# Mutating a minibinder against a cytochrome c5 family protein

The target is a cytochrome c5 family protein from Gammaproteobacteria. Its binding site combines a helical stretch with neighboring loops, and the binder is a helical miniprotein of 80 residues. All structures and binding outcomes described here come from computation, and none has been measured.

Target sequence: MKKLLVMSAVAALTLSANVLAQDGKAVYDKACHVCHSMGVAGAPKSHNEADWAPRLKLGLGELVKVVKKGKGAMPPGGMCTDCTDADYQAAIKYMSSAKK

Starting binder sequence: SRIADFLRRLRESKGRVSRAEMEELFEEMFELLRESGIEEDMRQELRYIVELLQRHWRQNKGMEPKYVVKILISIVEMLQ

Computed backbone of the complex, before any changes:
């Protein structure tokens, strides 16, 4: 195998890893707030450690899969029509963190 | 009561709601919020949430009505 092919594959992976996510608060405000701000339909309430602790045990990757698949009253993809996986991670990090 | 009647209507729909019927459900939801005895801060927050849900419903033609109905049921239950 030529070194050129290896370098091309690595460069492609690094370019993909550099894709910028939307701001987590912005995603939350537009798509997640409806249910997560007040815990509607059993949604873990934003910034509430007790609600989020058991969910965070699954890991961010698994939580993204749950959002994309849907769960209970949360539709597939949540209410975000333009989110990437990184956008979902940013939103989950935002609403699962403690805040004043 | 009007809240109980609306909750029964939502539950009996079984998520089979036309787009025209969905708009009727939103109008009734807004009327219930206006008439409820809840605190004004809570009314304003719930109204904002319902407005945002309605906007998502109108803009996302792929959203199944059953999810909107389930969310409305949860909000109406908060009014009881």
């Amino acid at each position: 195998m030529k070194k050129l092919l290896v370098m091309s594959a690595v460069a492609a992976l690094t370019l993909s890893a550099n894709v910028l996510a939307q701001d987590g608060k912005a995603v939350y405000d537009k798509a997640c707030h409806v249910c997560h701000s007040m815990g509607v339909a059993g949604a873990p309430k934003s910034h509430n450690e007790a609600d989020w602790a058991p969910r965070l045990k699954l890991g961010l990757g698994e939580l993204v899969k749950v959002v994309k698949k849907g769960k209970g009253a949360m539709p597939p993809g949540g209410m975000c029509t333009d989110c990437t996986d990184a956008d979902y991670q940013a939103a989950i990090k935002y609403m699962s963190s403690a805040k004043k | 009561s009007r809240i109980a009647d609306f909750l029964r209507r939502l539950r009996e729909s079984k998520g089979r709601v036309s787009r025209a019927e969905m708009e009727e459900l939103f109008e009734e939801m807004f009327e219930l919020l206006r008439e409820s005895g809840i605190e004004e801060d809570m009314r304003q927050e719930l109204r904002y949430i319902v407005e945002l849900l309605q906007r998502h419903w109108r803009q996302n033609k792929g959203m199944e009505p059953k999810y909107v109905v389930k969310i409305l049921i949860s909000i109406v239950e908060m009014l009881q």

In the starting model, binder helix 3 lies along target K30, H33, V34 and M38, and the binder loop after it reaches target M79 and T81. Binder helix 4 meets target C35, V40, A41 and the loop from A73 to P76.

Each round mutates the best binder so far, called the reference, and compares the variant with it. The starting design is the first reference.

## Round 1: K70R and I75M

Both mutations lie in binder helix 4, where K70 rests against target A73 and I75 against target V40. Predicted binding is reduced, so the reference stays.

Both contacts persist, and the arginine adds a hydrogen bond to the backbone of target G72, while binder L52 loses touch with target H33. An extra hydrogen bond does not guarantee a gain, though the cost cannot be assigned to either mutation.

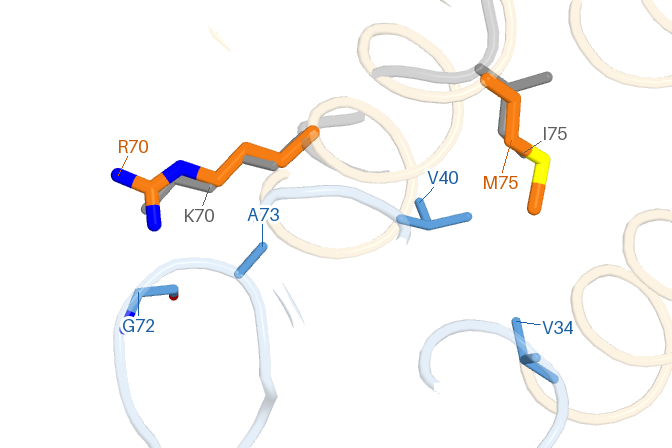
K70R and I75M near target V34, V40, G72 and A73, with old side chains in gray, new ones in orange and target residues in blue. In every panel, a dashed line is a polar contact in that particular model; the text goes by what most predictions agree on, which may be fewer bonds.

## Round 2: I49A and Y67R

Binder I49, in helix 3, touches target V34 and M38, while Y67, in helix 4, lies along target A73, M74, P75 and P76. The variant comes out far behind in the prediction and is dropped.

The model cannot place it reliably on the target. Alanine removes hydrophobic bulk and arginine replaces a ring with a flexible, charged chain, so either could undermine a nonpolar contact.

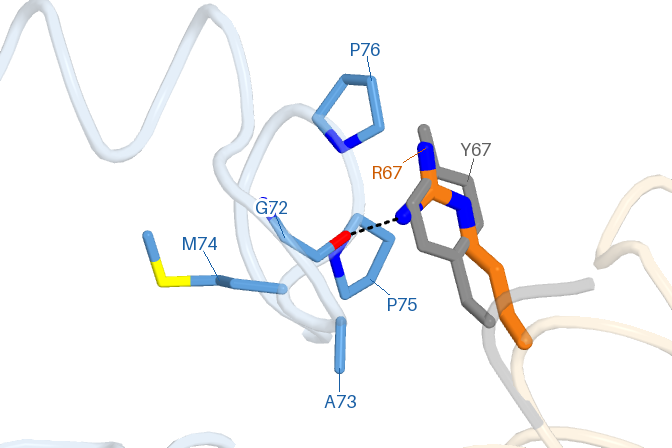
Y67R beside target G72, A73, M74, P75 and P76.

## Round 3: S74I

S74, in binder helix 4, sits against target A41 and hydrogen-bonds to its backbone. With isoleucine here, predicted affinity falls sharply, and serine is retained.

No dependable binding arrangement emerges. Isoleucine has no hydroxyl for the hydrogen bond, and its branched side chain is probably too bulky so near the target backbone.

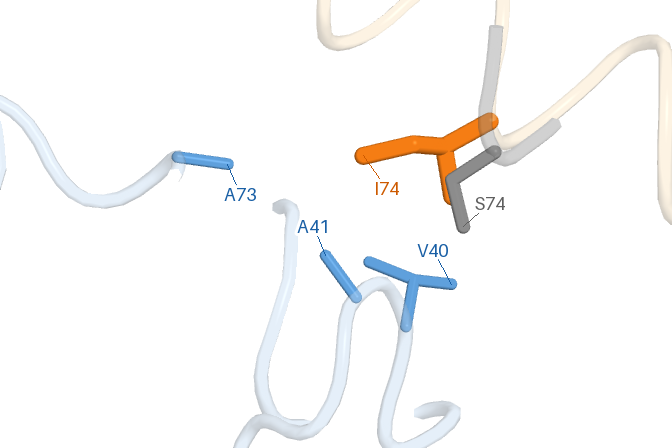
S74I with target V40, A41 and A73.

## Round 4: I71W and M78N

In binder helix 4, I71 contacts target C35 and M78 contacts target V40. Replacing them is computed to be strongly unfavorable, and the reference stands.

The variant's position on the target is uncertain. Tryptophan may overfill the space that isoleucine occupies, polar asparagine may be a poor partner for valine, or both may contribute.

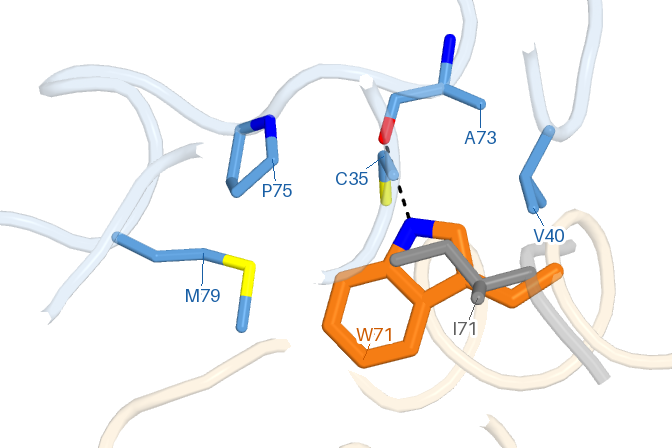
I71W among target C35, V40, A73, P75 and M79.

## Round 5: E45L

E45, in binder helix 3, hydrogen-bonds to target H33 and leans on target M38. The leucine variant is predicted to bind much more weakly and is set aside.

Its modelled complex is too uncertain to show new contacts. Leucine could in principle touch the methionine, but its side chain cannot accept a hydrogen bond, which suggests that the glutamate's polar end matters.

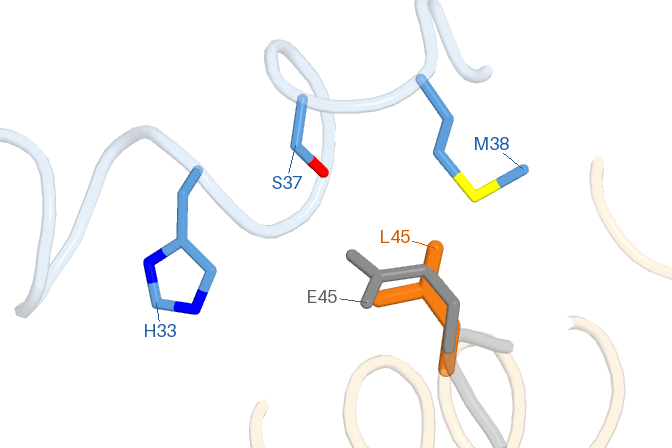
E45L near target H33, S37 and M38.

## Round 6: L52D and Y67G

L52, in binder helix 3, covers target H33 and V34, and binder Y67 spans the target loop from A73 to P76. Predicted binding is greatly reduced, so neither mutation is kept.

The binder has no well-defined placement. Aspartate would put a charge against a valine, while glycine removes the ring and tends to destabilize helices. Either is a plausible cause.

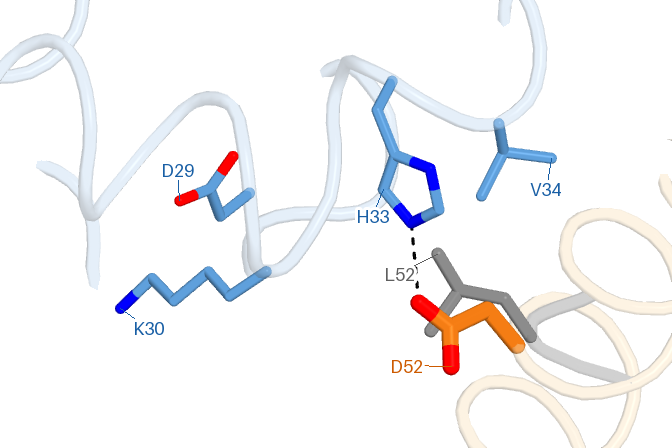
L52D facing target D29, K30, H33 and V34.

## Round 7: Y67F and K70M

Binder Y67 and K70 both touch target A73, and the tyrosine extends along target M74, P75 and P76. Predicted binding is essentially unchanged, and the reference is not replaced.

Phenylalanine and methionine meet the same target residues as their predecessors. The tyrosine hydroxyl and lysine charge thus appear dispensable, at least when removed together, with the ring and the long side chain probably supplying the useful surface.

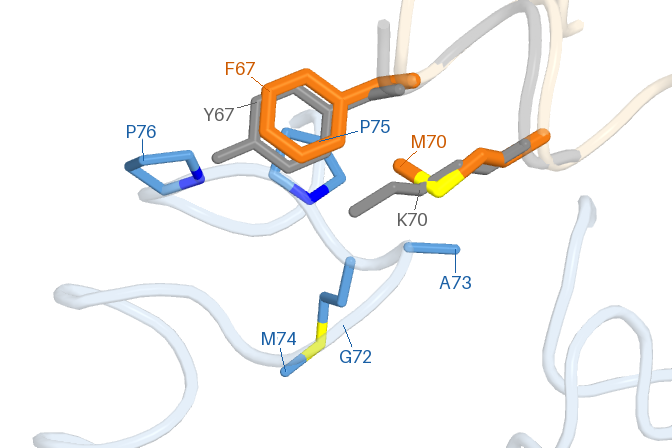
Y67F and K70M along the target loop from G72 to P76.

## Round 8: E45H and S74Q

Binder E45 hydrogen-bonds to target H33 and touches target M38, while binder S74 bonds to the backbone of target A41. Predicted affinity falls steeply, and the pair is discarded.

The prediction settles on no reliable complex. Both new side chains can form hydrogen bonds, so polarity alone seems insufficient. Charge at binder position 45 or small size at 74 may also be needed.

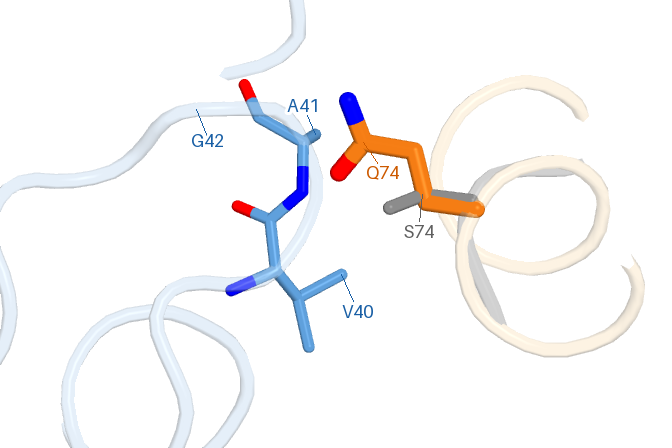
S74Q, with the variant laid onto the earlier design's pose, near target V40, A41 and G42.

## Round 9: H56F

H56, in binder helix 3, hydrogen-bonds to the backbone of target K30 and touches target M79. Phenylalanine is computed to be unfavorable and is not adopted.

New contacts cannot be assigned with confidence. The mutation keeps a ring but removes its nitrogens, so loss of the backbone hydrogen bond is a likely explanation.

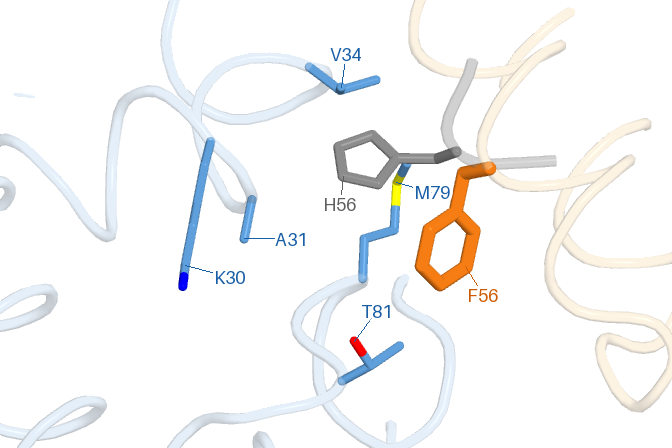
H56F with target K30, A31, V34, M79 and T81.

## Round 10: L52M

Binder L52, which lies against target H33 and V34, becomes methionine. This variant is predicted to bind more weakly, so leucine stays.

The methionine contacts target K30 in place of those two residues. Both side chains are hydrophobic, but the branched shape of leucine seems to fit this part of the target helix better.

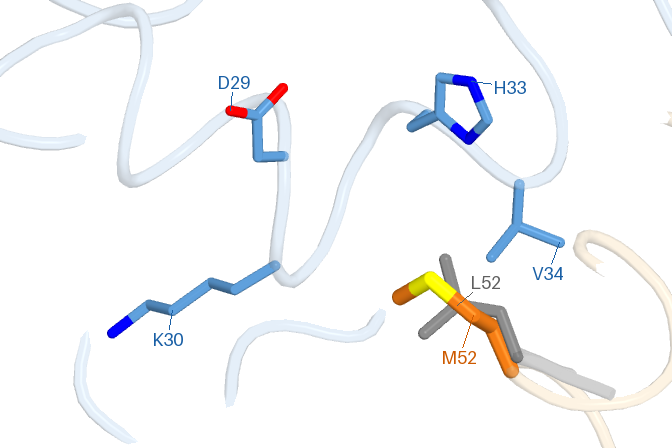
L52M beside target D29, K30, H33 and V34.

## Round 11: A4E and H56N

A4, in binder helix 1, makes no lasting contact with the target. Binder H56 bonds to the backbone of target K30 and touches target M79. Predicted binding is improved, and this variant becomes the reference.

Asparagine preserves both interactions, and the glutamate does not engage the target, so the contacts do not explain the gain. A compact amide may make the hydrogen bond more comfortably, or the glutamate may act indirectly through the binder's fold or charge.

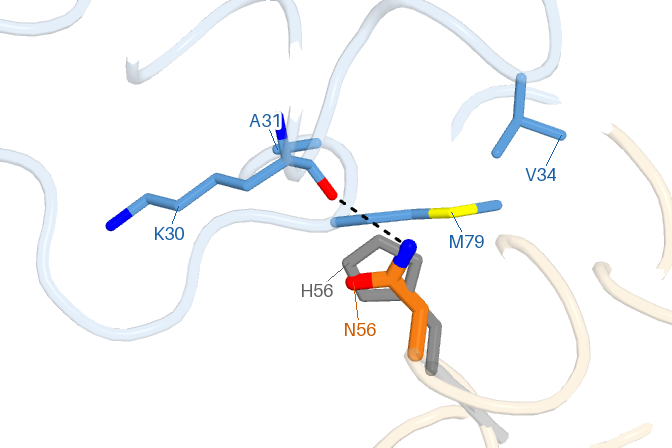
H56N near target K30, A31, V34 and M79.

## Round 12: M63L

M63, in the binder loop between helices 3 and 4, rests on target M79. Predicted affinity rises with leucine, and M63L joins the reference.

The leucine touches target P75 as well as M79, although binder L53 loses its own contact with target M79. Bridging two nonpolar residues with a less flexible side chain probably outweighs that loss.

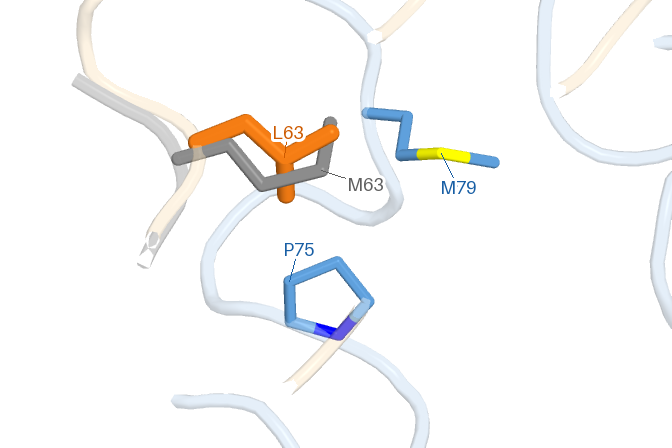
M63L with target P75 and M79.

## Round 13: E45Y and I71E

In the current reference, binder E45 only grazes target M38, and binder I71 sits against target C35. The pair is computed to be highly unfavorable and is not carried forward.

The model gives no trustworthy docking. Burying a glutamate in the nonpolar surroundings of binder position 71 would probably be costly. However, replacing E45 alone sufficed for a large predicted loss in round 5, so the tyrosine may also contribute.

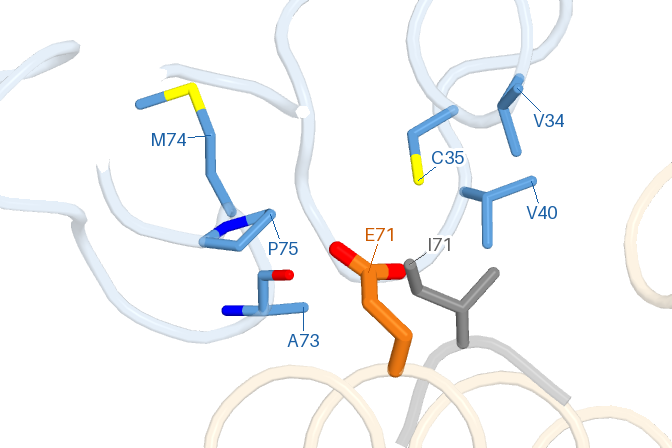
I71E among target V34, C35, V40, A73, M74 and P75.

## Round 14: M29L and N60D

M29, in binder helix 2, has no consistent target contact, while N60, in the binder loop, touches target T81. The variant comes out ahead in the prediction, and both mutations enter the reference.

Aspartate still touches target T81, and the leucine gains no target partner. Elsewhere, binder L53 regains target M79, and binder M78 recovers a contact with target V40 that had lapsed. A subtle settling of the helices could explain this, but neither mutation can be credited alone.

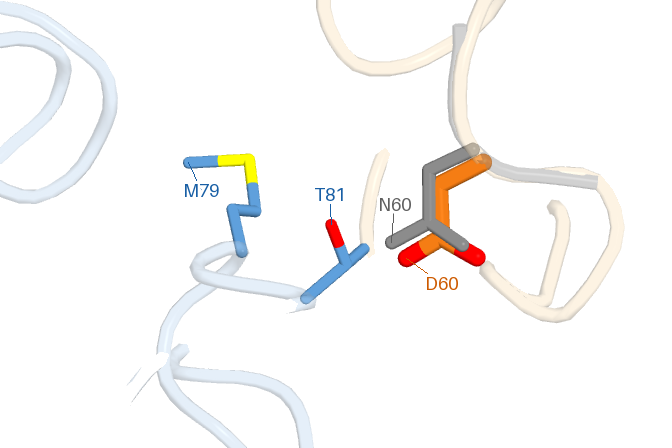
N60D near target M79 and T81.

## Round 15: I75V

I75, in binder helix 4, presses against target V40, and valine shortens it by one carbon. Predicted affinity falls, so isoleucine is retained.

The valine hardly reaches target V40, which suggests a loss of hydrophobic contact. Methionine kept this contact in round 1, but its effect there cannot be separated from that of K70R.

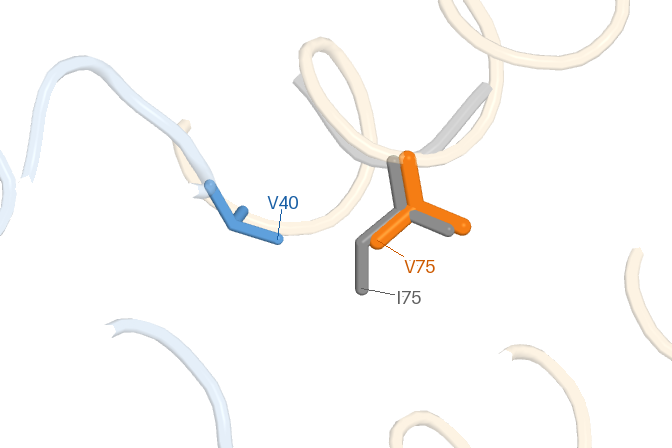
I75V opposite target V40.

## Round 16: L79V

Binder L79 lies near the end of helix 4 and has no persistent contact with the target. The prediction puts the variant about level with the reference, which is kept.

Valine does not engage the target either, so a conservative change here probably leaves the interface undisturbed.

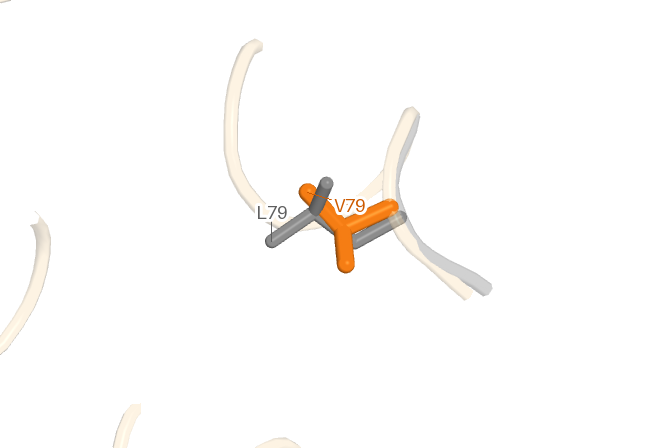
L79V, with no target residue close enough to be drawn.

## Round 17: Y48R

Y48, in binder helix 3, lies against target H33. Predicted binding is reduced with arginine, and tyrosine remains.

The arginine keeps the contact and adds a hydrogen bond to target H33, so the contacts alone do not account for the loss. An aromatic ring may suit the histidine better than a flexible, charged chain that must shed water to bind.

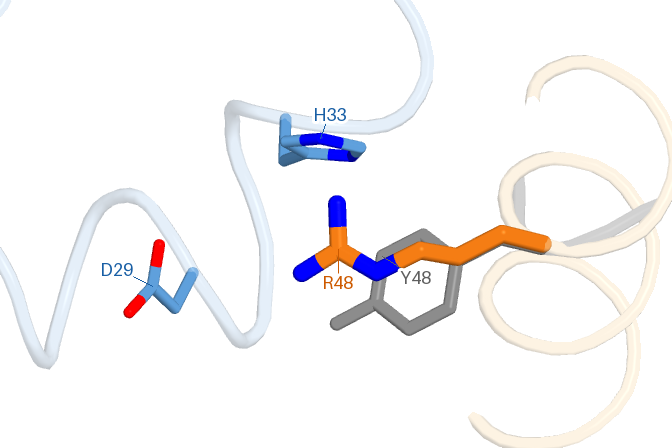
Y48R beside target D29 and H33.

## Round 18: Y67V and I71F

In binder helix 4, Y67 covers the target loop from A73 to P76, and I71 touches target C35. The variant is predicted to bind far more weakly, leaving the reference in place.

No convincing bound arrangement is found. Valine may be too short to span the loop and phenylalanine too large for the neighboring space, though these effects are not separated.

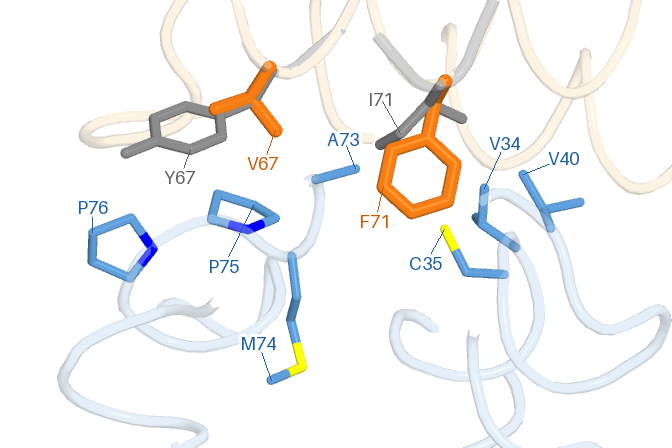
I71F and Y67V, with the variant laid onto the earlier design's pose, near target V34, C35, V40 and A73 to P76.

## The resulting design

The best design is the reference from round 14, carrying A4E, M29L, H56N, N60D and M63L. It comes out far ahead of the starting binder in the prediction, and its interface is modelled with confidence.

Final binder sequence: SRIEDFLRRLRESKGRVSRAEMEELFEELFELLRESGIEEDMRQELRYIVELLQRNWRQDKGLEPKYVVKILISIVEMLQ

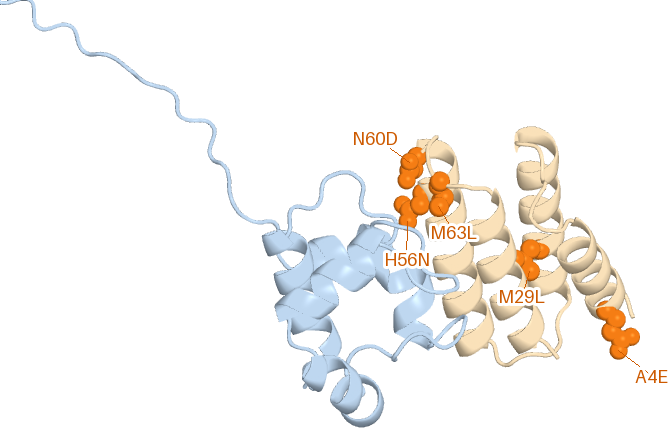
The whole final complex, with the target in pale blue, the binder in pale orange and side chains that differ from the start as orange spheres.

## What this target wants from a binder

The predictions favor a closely fitted hydrophobic face. On binder helix 3, M42 and L46 cover target M38, while I49, L52 and L53 gather around target V34. Leucine is preferred to methionine at binder position 52, and tyrosine to arginine at 48. On helix 4, binder I71 meets target C35, and binder I75 and M78 meet target V40. Binder position 67 appears to need an aromatic ring across the target loop from A73 to P76, whereas position 70 seems not to need its charge.

They also favor a few well-placed polar groups. In the final model, binder S74 and N56 hydrogen-bond to the backbone of target A41 and K30, respectively. Binder E45 bonds to target S37, having started at target H33.

Every predicted gain includes a modest change in or beside the binder loop after helix 3. Leucine at 63, bridging target P75 and M79, is the only one shown to help alone. Asparagine at 56 and aspartate at 60 each arrive with a mutation outside the interface.

The predictions argue against nonpolar replacements for the binder's hydrogen-bonding residues, bulk at 74 and shortening at 75. Less certainly, because the mutations come in pairs, they disfavor trimming 49, losing the ring at 67, charge at 52 or 71, large rings at 71 and a polar residue at 78. Both arginine variants that add a hydrogen bond fall behind, so preserving the existing fit appears to matter more than adding polar contacts.